# Shaping a minibinder against ribosomal protein bS6

A lone tryptophan stands out in this site on small ribosomal subunit protein bS6 from Acidobacteriota. It sits on a strand, in a surface that also takes in other strands, a short loop and an arginine-rich helix.

Target sequence: MALYELGLVLTPDLEDEAREAFIGELKQLLATQGATIVKEDVWGKRTLAYPIRHKREGYYLFWQFEAPGTAVAPLEYKLRLSDEVLRYLTLNLDRELRRARKLSAARAAQQAAKAAEQGTEAVPAPAAGEVGASPTEEA

Starting design, a helical minibinder of 69 residues: GKREELKEKLLKLYAEILQAIAKEEAKEAEELRGLAMEQASAIMDYIKSGEFEKAEEEIKRFREEFLGQ

The two are predicted to dock like this:
């Protein structure tokens, strides 16, 4: 079981009833796959900042859902074959956001350590460049 | 192989972009999130169709446009 996010852009040409029926089909598919939608973020029809594929609008819907990993392939297969869908993307939030946050935190800690190192570097001039000469100390 | 490598690379990048956008919390962040999802989905289509050179070019553009890298 993992948390996923599905981003959907549906054609703006669907009537409200047809769009709701299609969304209902997707929710049913998710349910049969053992998924539970935990957040639905409906943006509705939006004007794109610049046109993509000659479309100036799309109907935006974002779902977060908990599901076994086996649910993603059937979902994406349905979406890929559906003329109603202009764009879709499924993201494993547990894995990818956790990984991204770790990278961001590590970089921030690295920058803080680098800044602290620069602040102390003015005090001691490291002889680190001469460390390689030390092993010859006694032979 | 290559298809799976690029999918993983793209999804990691998309998650990173979403995290950066989430910090905006403004109306602009909403528009950027929509654009990011559309661009990521288009790149995924290139990967699925085997257009790997195109996908790599678009991944670089995606990172540059949203993260300035």
């Amino acid at each position: 079981m993992a948390l996923y996010e599905l981003g959907l852009v549906l054609t703006p040409d669907l009537e409200d009833e047809a769009r709701e029926a299609f969304i209902g089909e997707l929710k049913q598919l998710l349910a049969t796959q053992g998924a539970t939608i935990v957040k639905e973020d409906v943006w509705g029809k939006r004007t794109l900042a610049y046109p993509i594929r000659h479309k100036r609008e799309g109907y935006y819907l974002f779902w977060q859902f908990e599901a076994p990993g086996t649910a993603v392939a059937p979902l994406e297969y349905k979406l890929r074959l559906s003329d109603e869908v202009l764009r879709y993307l499924t993201l494993n939030l547990d894995r990818e956001l956790r990984r991204a946050r770790k990278l961001s935190a590590a970089r921030a800690a690295q920058q803080a350590a680098k800044a602290a190192e620069q602040g102390t570097e003015a005090v001691p001039a490291p002889a680190a460049g001469e460390v390689g000469a030390s092993p010859t100390e006694e032979a | 192989g290559k298809r799976e490598e690029l999918k993983e690379k793209l999804l990691k990048l998309y998650a990173e972009i979403l995290q950066a956008i989430a910090k905006e919390e403004a109306k602009e962040a909403e528009e950027l999130r929509g654009l990011a999802m559309e661009q990521a989905s288009a790149i995924m289509d290139y990967i699925k169709s085997g257009e790997f050179e195109k996908a790599e070019e678009e991944i670089k553009r995606f990172r540059e446009e949203f993260l300035g890298q």

All structures and outcomes here are computed rather than measured, so read every effect on binding as a prediction. Each candidate is made from the running best and compared with it.

## Candidate 1: E30R + L35A

Both edits fall in the binder's second helix, where one reverses a charge and the other trims a hydrophobic side chain. The starting design has no reliable placement on the target, so neither E30 nor L35 has contacts to describe.

The candidate scores level with the starting design. Its placement is just as uncertain, and both edits are dropped.

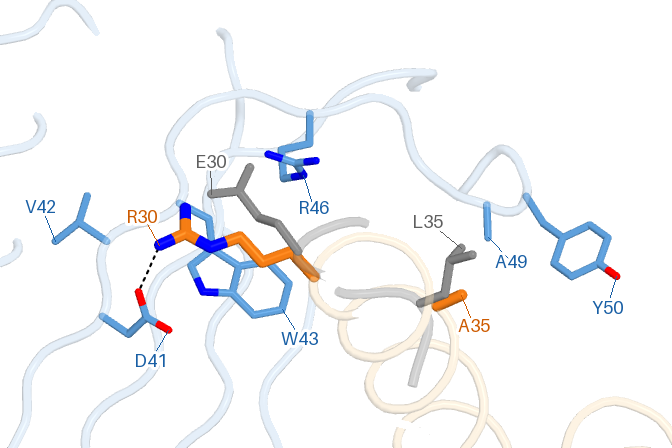
E30R + L35A near target D41, W43, R46 and Y50, with old side chains in gray, new ones in orange and target residues in blue. Here and below, any dashes link polar atoms that lie close in one sampled model; the discussion ignores those that don't recur across predictions.

## Candidate 2: L35A

Binder L35, which has no assignable target partner, becomes alanine on its own.

Again the design scores about even with the start. Removing the leucine's bulk does not settle where the binder sits, and the starting design remains the running best.

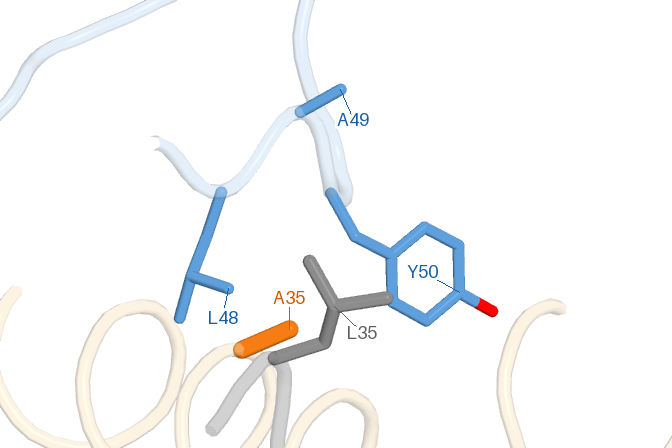
L35A with target L48, A49 and Y50.

## Candidate 3: K9R + M37F

Binder K9 in the first helix changes to another cation, while flexible M37 in the second becomes aromatic. Neither old residue has dependable contacts.

This pair scores above the starting design and becomes the running best. The binder now takes a defined position, with F37 lying against target G7, V9, Y60, F62 and L89. Glycine's lack of a side chain probably leaves a hollow among those larger strand residues, well suited to a rigid, nonpolar ring. Binder R9 finds no lasting partner, so F37 is the likelier cause, although the edits are not tested separately.

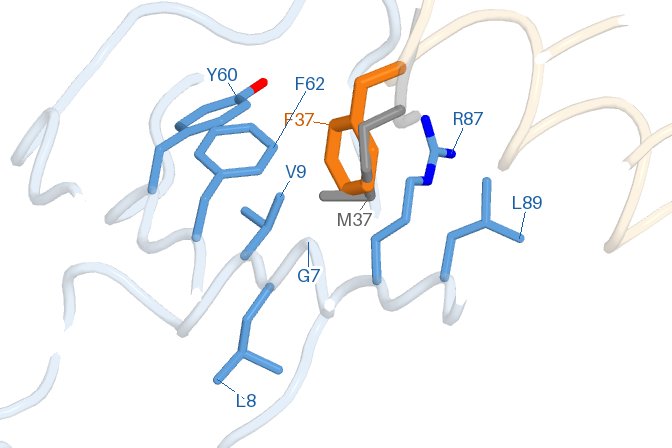
M37F with target G7, V9, Y60, F62 and L89.

## Candidate 4: R33K

Binder R33, one helical turn from F37, forms a salt bridge with target D41. Lysine keeps the charge in a smaller end group.

The single edit scores above the running best and is kept. K33 pairs with target E5 instead and rests against target W43 and F62. The whole binder shifts: its E8 gains a salt bridge to target R99, its E30 gains one to target R46, and its F37 reaches target Y88. Lysine seems to fit because its carbon chain can lie along the aromatic rings while its amine meets an acid, though the benefit may be spread across the shifted interface.

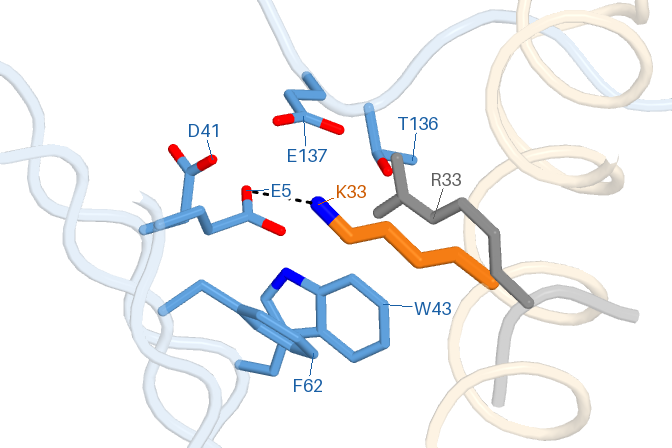
R33K with target E5, D41, W43 and F62.

## Candidate 5: K12T + E30R

In the binder's first helix, K12 only grazes target E96. In the second, E30 leans on target W43 and pairs with target R46.

Together the edits score above the running best, and both carry forward. T12 hydrogen-bonds to target E96, including through a backbone contact, and binder L11 now meets that glutamate too. R30 stays against target W43 but takes target D41 as its salt-bridge partner. Closer seating of the first helix may explain the gain, but neither edit can claim it alone. E30R brings no benefit in candidate 1, so any contribution probably depends on the binder already being in place.

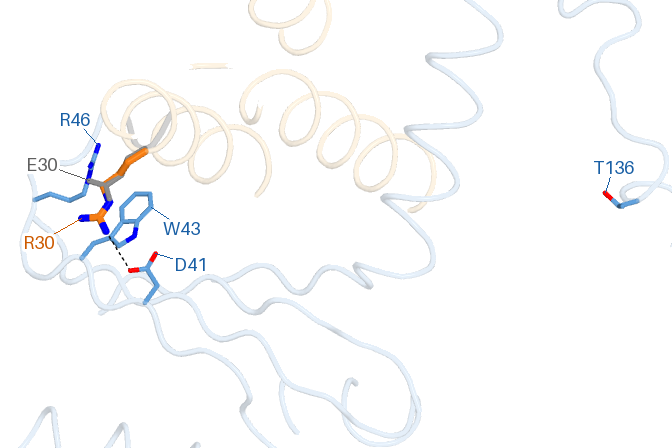
E30R with target D41, W43 and R46.

## Candidate 6: S41Q

Binder S41, a turn beyond F37, lightly brushes target R87, Y88 and L89. Glutamine offers a longer polar side chain.

The result scores on a par with the running best, and the edit is not kept. Q41 lies against target R87 and hydrogen-bonds to it and to the backbone of target Y88. The first helix also gains contacts, but binder F37 loses its packing with target R87, Y88 and L89. The new bonds may simply offset a less snug ring.

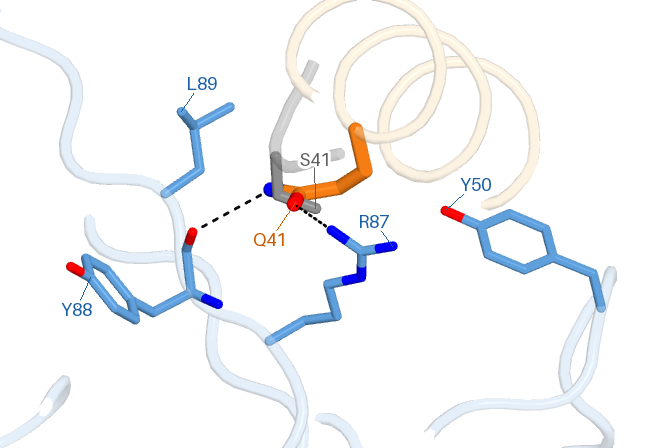
S41Q with target R87, Y88 and L89.

## Candidate 7: L11Y + Q19E + S41T

Binder L11 sits against target L89, L91 and E96. Farther along the first helix, Q19 skims target L97, A100, R101 and S104, while binder S41 has its faint contact with the target strand around R87.

With all three edits the design scores above the running best and replaces it. Y11 keeps the leucine's partners, T41 presses against target R87, and E19 lies along target L97 and R101, forming a salt bridge with the latter. That charge pair is a plausible source of the gain, though it is not isolated. There are apparent costs too: binder E8 comes close to the like charge of target E96, and binder M44 leaves target L89.

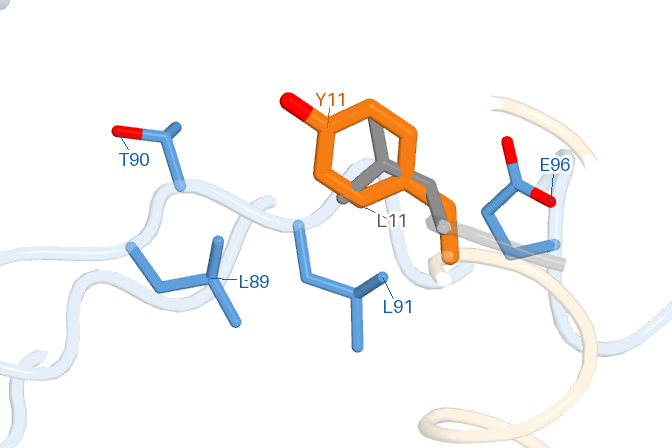
L11Y with target L89, T90, L91 and E96.

## Candidate 8: R63Q

Binder R63, in the third helix, holds its positive charge near target R107. Glutamine makes the position neutral.

The design scores about the same as the running best, so R63 stays. Q63 rests against target R107 without the like-charge pairing, but binder T12 loses target A100 and binder A15 loses target L97. Either these changes cancel, or the repulsion is mild to begin with.

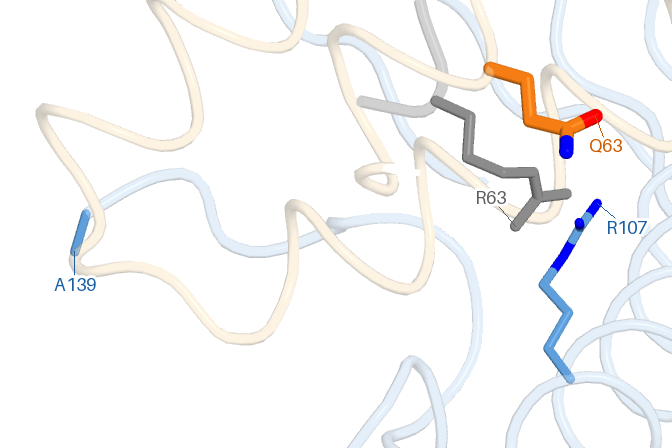
R63Q with target R107 and A139.

## Candidate 9: A22E

This edit puts an acid in place of binder A22, a first-helix residue with no consistent target contact.

It scores level with the running best and is set aside. E22 also finds no steady partner, which probably explains why the added charge matters so little.

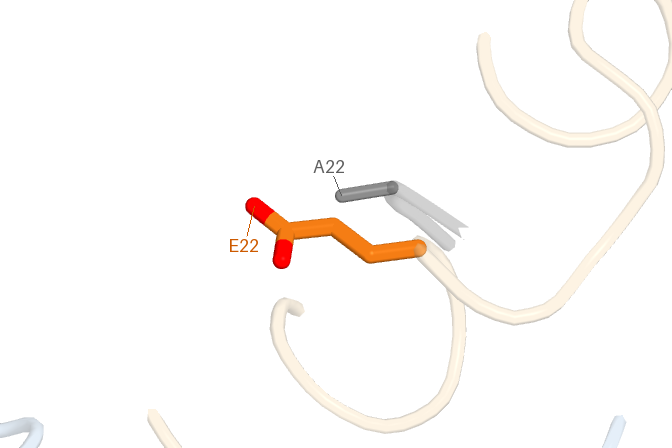
A22E, with no target residue near enough to be drawn.

## Candidate 10: E8S + Y11L + G34Q

Binder E8 pairs with target R99 while lying near the acidic target E96, and binder Y11 covers target L89, L91 and E96. In the second helix, G34 scarcely reaches target W43 and R46.

The trio scores neither above nor below the running best, and none is retained. S8 hydrogen-bonds to target R99, and L11 keeps the tyrosine's partners. Q34 fits against target W43 and Y60, with hydrogen bonds to target R46, Y60 and the T47 backbone. However, target R46 loses its salt bridge to binder E31 and ends up beside the positive binder R30. This less favorable arrangement of charges may cancel what the glutamine adds.

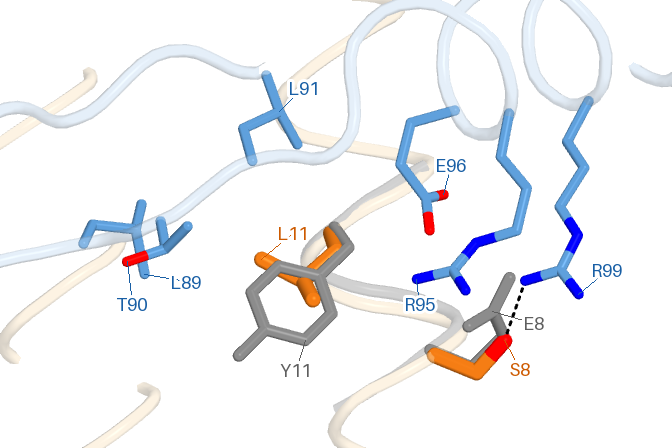
E8S + Y11L with target L89, L91, E96 and R99.

## Candidate 11: E8L + T41I

Two polar binder residues become hydrophobic: E8, which bridges to target R99 near target E96, and T41, which touches target R87.

This candidate scores below the running best and is discarded. L8 makes only glancing contact with target E96 and R99, while I41 still meets target R87. Binder E19 loses its packing on target R101, binder E31 its bridge to target R46, and binder F37 its contact with target R87. Nonpolar groups may suit these charged surroundings poorly, or the larger isoleucine may nudge the binder out of place. The two effects cannot be separated here.

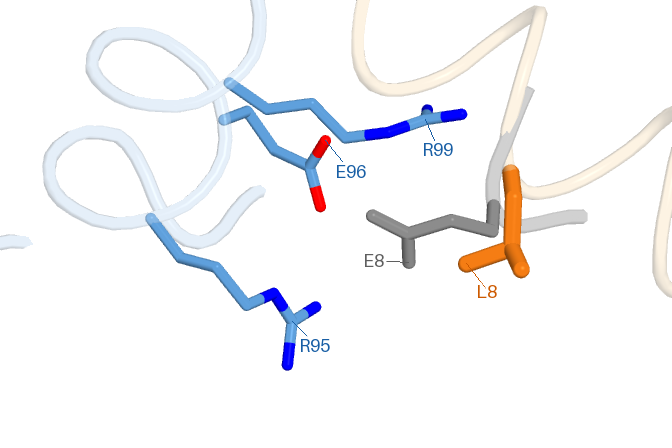
E8L with target R95, E96 and R99.

## Candidate 12: E8N + E31D

Binder E8, next to target E96 and R99, becomes a neutral amide. Binder E31, the salt-bridge partner of target R46, shortens by one carbon.

The pair scores even with the running best and is not carried forward. D31 preserves the bridge, N8 hardly reaches target E96 and R99, and binder Y11 slips off target L89. Taken with candidate 10, this suggests that the charge at binder position 8 is dispensable, perhaps because it brings both attraction and repulsion.

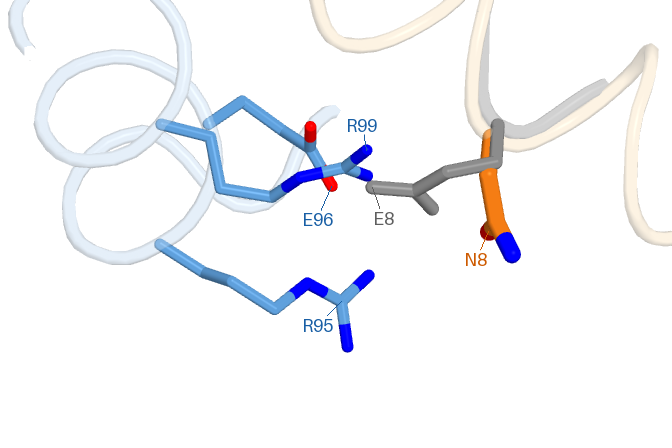
E8N with target R95, E96 and R99.

## Candidate 13: E16S

In the first helix, binder E16 lies over target A100 and forms a salt bridge with target R107. Serine removes both length and charge.

The design still scores level with the running best, which keeps E16. S16 just brushes target A100, the bridge is gone, and binder Y11 loses target L89. The bridge may contribute little, as is common when water competes for a charge pair.

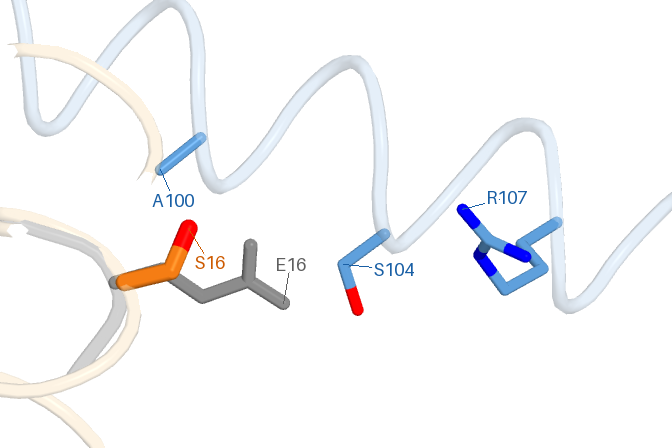
E16S with target A100, S104 and R107.

## Candidate 14: E16G + D45G

Glycine replaces two binder acids: E16, which contacts target A100 and R107, and second-helix D45, which pairs with target R87.

Against the running best, the candidate scores about equal, and neither edit is adopted. G16 has only a trace of contact with target A100, and G45 has no stable partner. Binder Y11 loses target L89 and binder E38 its packing on target Y60, while binder Q69 picks up target R107. The contacts do not explain why these losses cost so little.

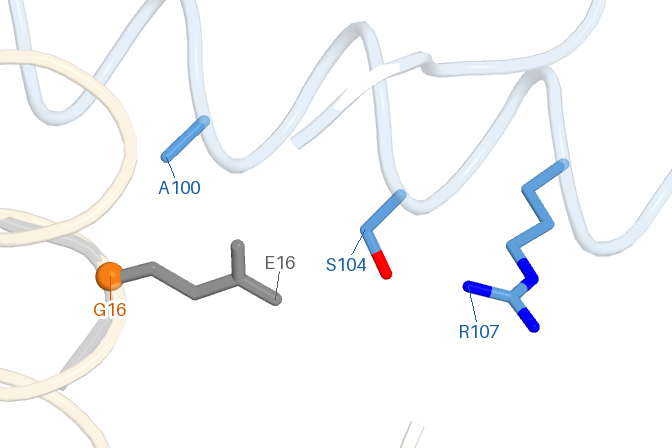
E16G with target A100, S104 and R107.

## Candidate 15: R63K

Binder R63, close to the like charge of target R107, becomes lysine.

The swap scores level, leaving the running best unchanged. K63 keeps a positive charge beside the same arginine. Since glutamine also makes no clear difference, this position appears to have little influence.

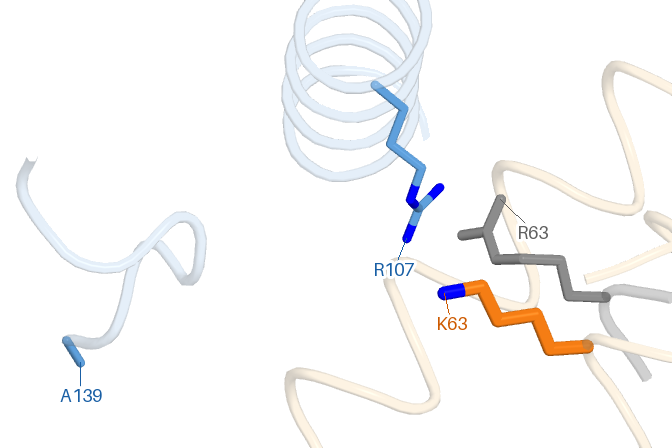
R63K with target R107 and A139.

## Candidate 16: R30T + A42V

Both edits introduce branched side chains into the binder's second helix. There, R30 pairs with target D41 and leans on target W43, while A42 touches Y50 in the target's loop.

The design scores much like the running best, and the edits are left out. T30 holds on to target W43 without the salt bridge, V42 still meets target Y50, and binder T12 loses target A100. The bridge to D41 therefore looks optional, a reason not to credit it with the gain in candidate 5.

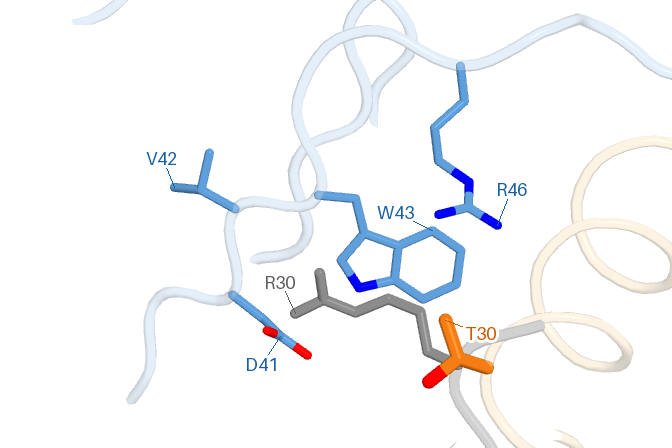
R30T with target D41, V42, W43 and R46.

## The resulting design

The overall best is candidate 7, which carries K9R + L11Y + K12T + Q19E + E30R + R33K + M37F + S41T. It scores far above the starting design, and its interface is predicted with confidence.

Final sequence: GKREELKERLYTLYAEILEAIAKEEAKEARELKGLAFEQATAIMDYIKSGEFEKAEEEIKRFREEFLGQ

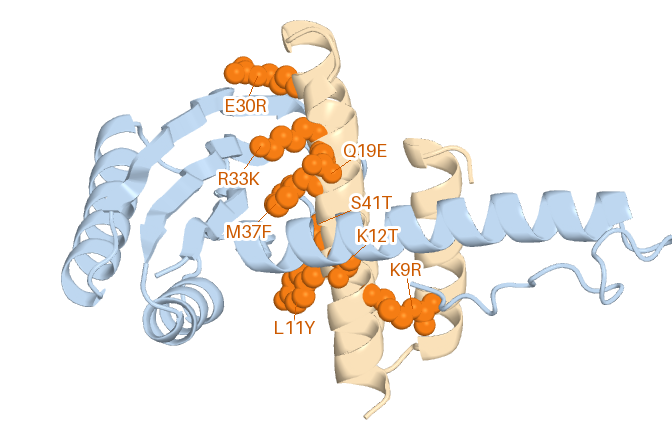
The whole final complex, with the target in pale blue, the binder in pale orange and side chains that differ from the start as orange spheres.

## What this target wants from a binder

The predictions favor one binder helix laid across the target's strands, with phenylalanine at position 37 in the hydrophobic patch around target G7, V9, Y60, F62 and L89. At binder position 33 they prefer lysine to arginine, reaching target E5 past W43 and F62. This is the only gain traced to a single edit. Binder E38 adds hydrogen bonds to target A49 and Y60, though it is never varied.

Along the target's helix, the favored design places a small hydrogen-bonding threonine at binder position 12 beside target E96, and an acid at position 19 facing target R101. Each arrives with other edits, so these roles are inferred. Large side chains at binder positions 11 and 14 cover target L89 and L91, with leucine and tyrosine both appearing acceptable at 11.

The predictions disfavor making binder positions 8 and 41 hydrophobic together, while tolerating several polar residues at each. They show little dependence on the salt bridges from binder positions 8, 16, 30 and 45, and no reward for extra hydrogen bonds that come at the expense of existing contacts, such as the packing around binder F37.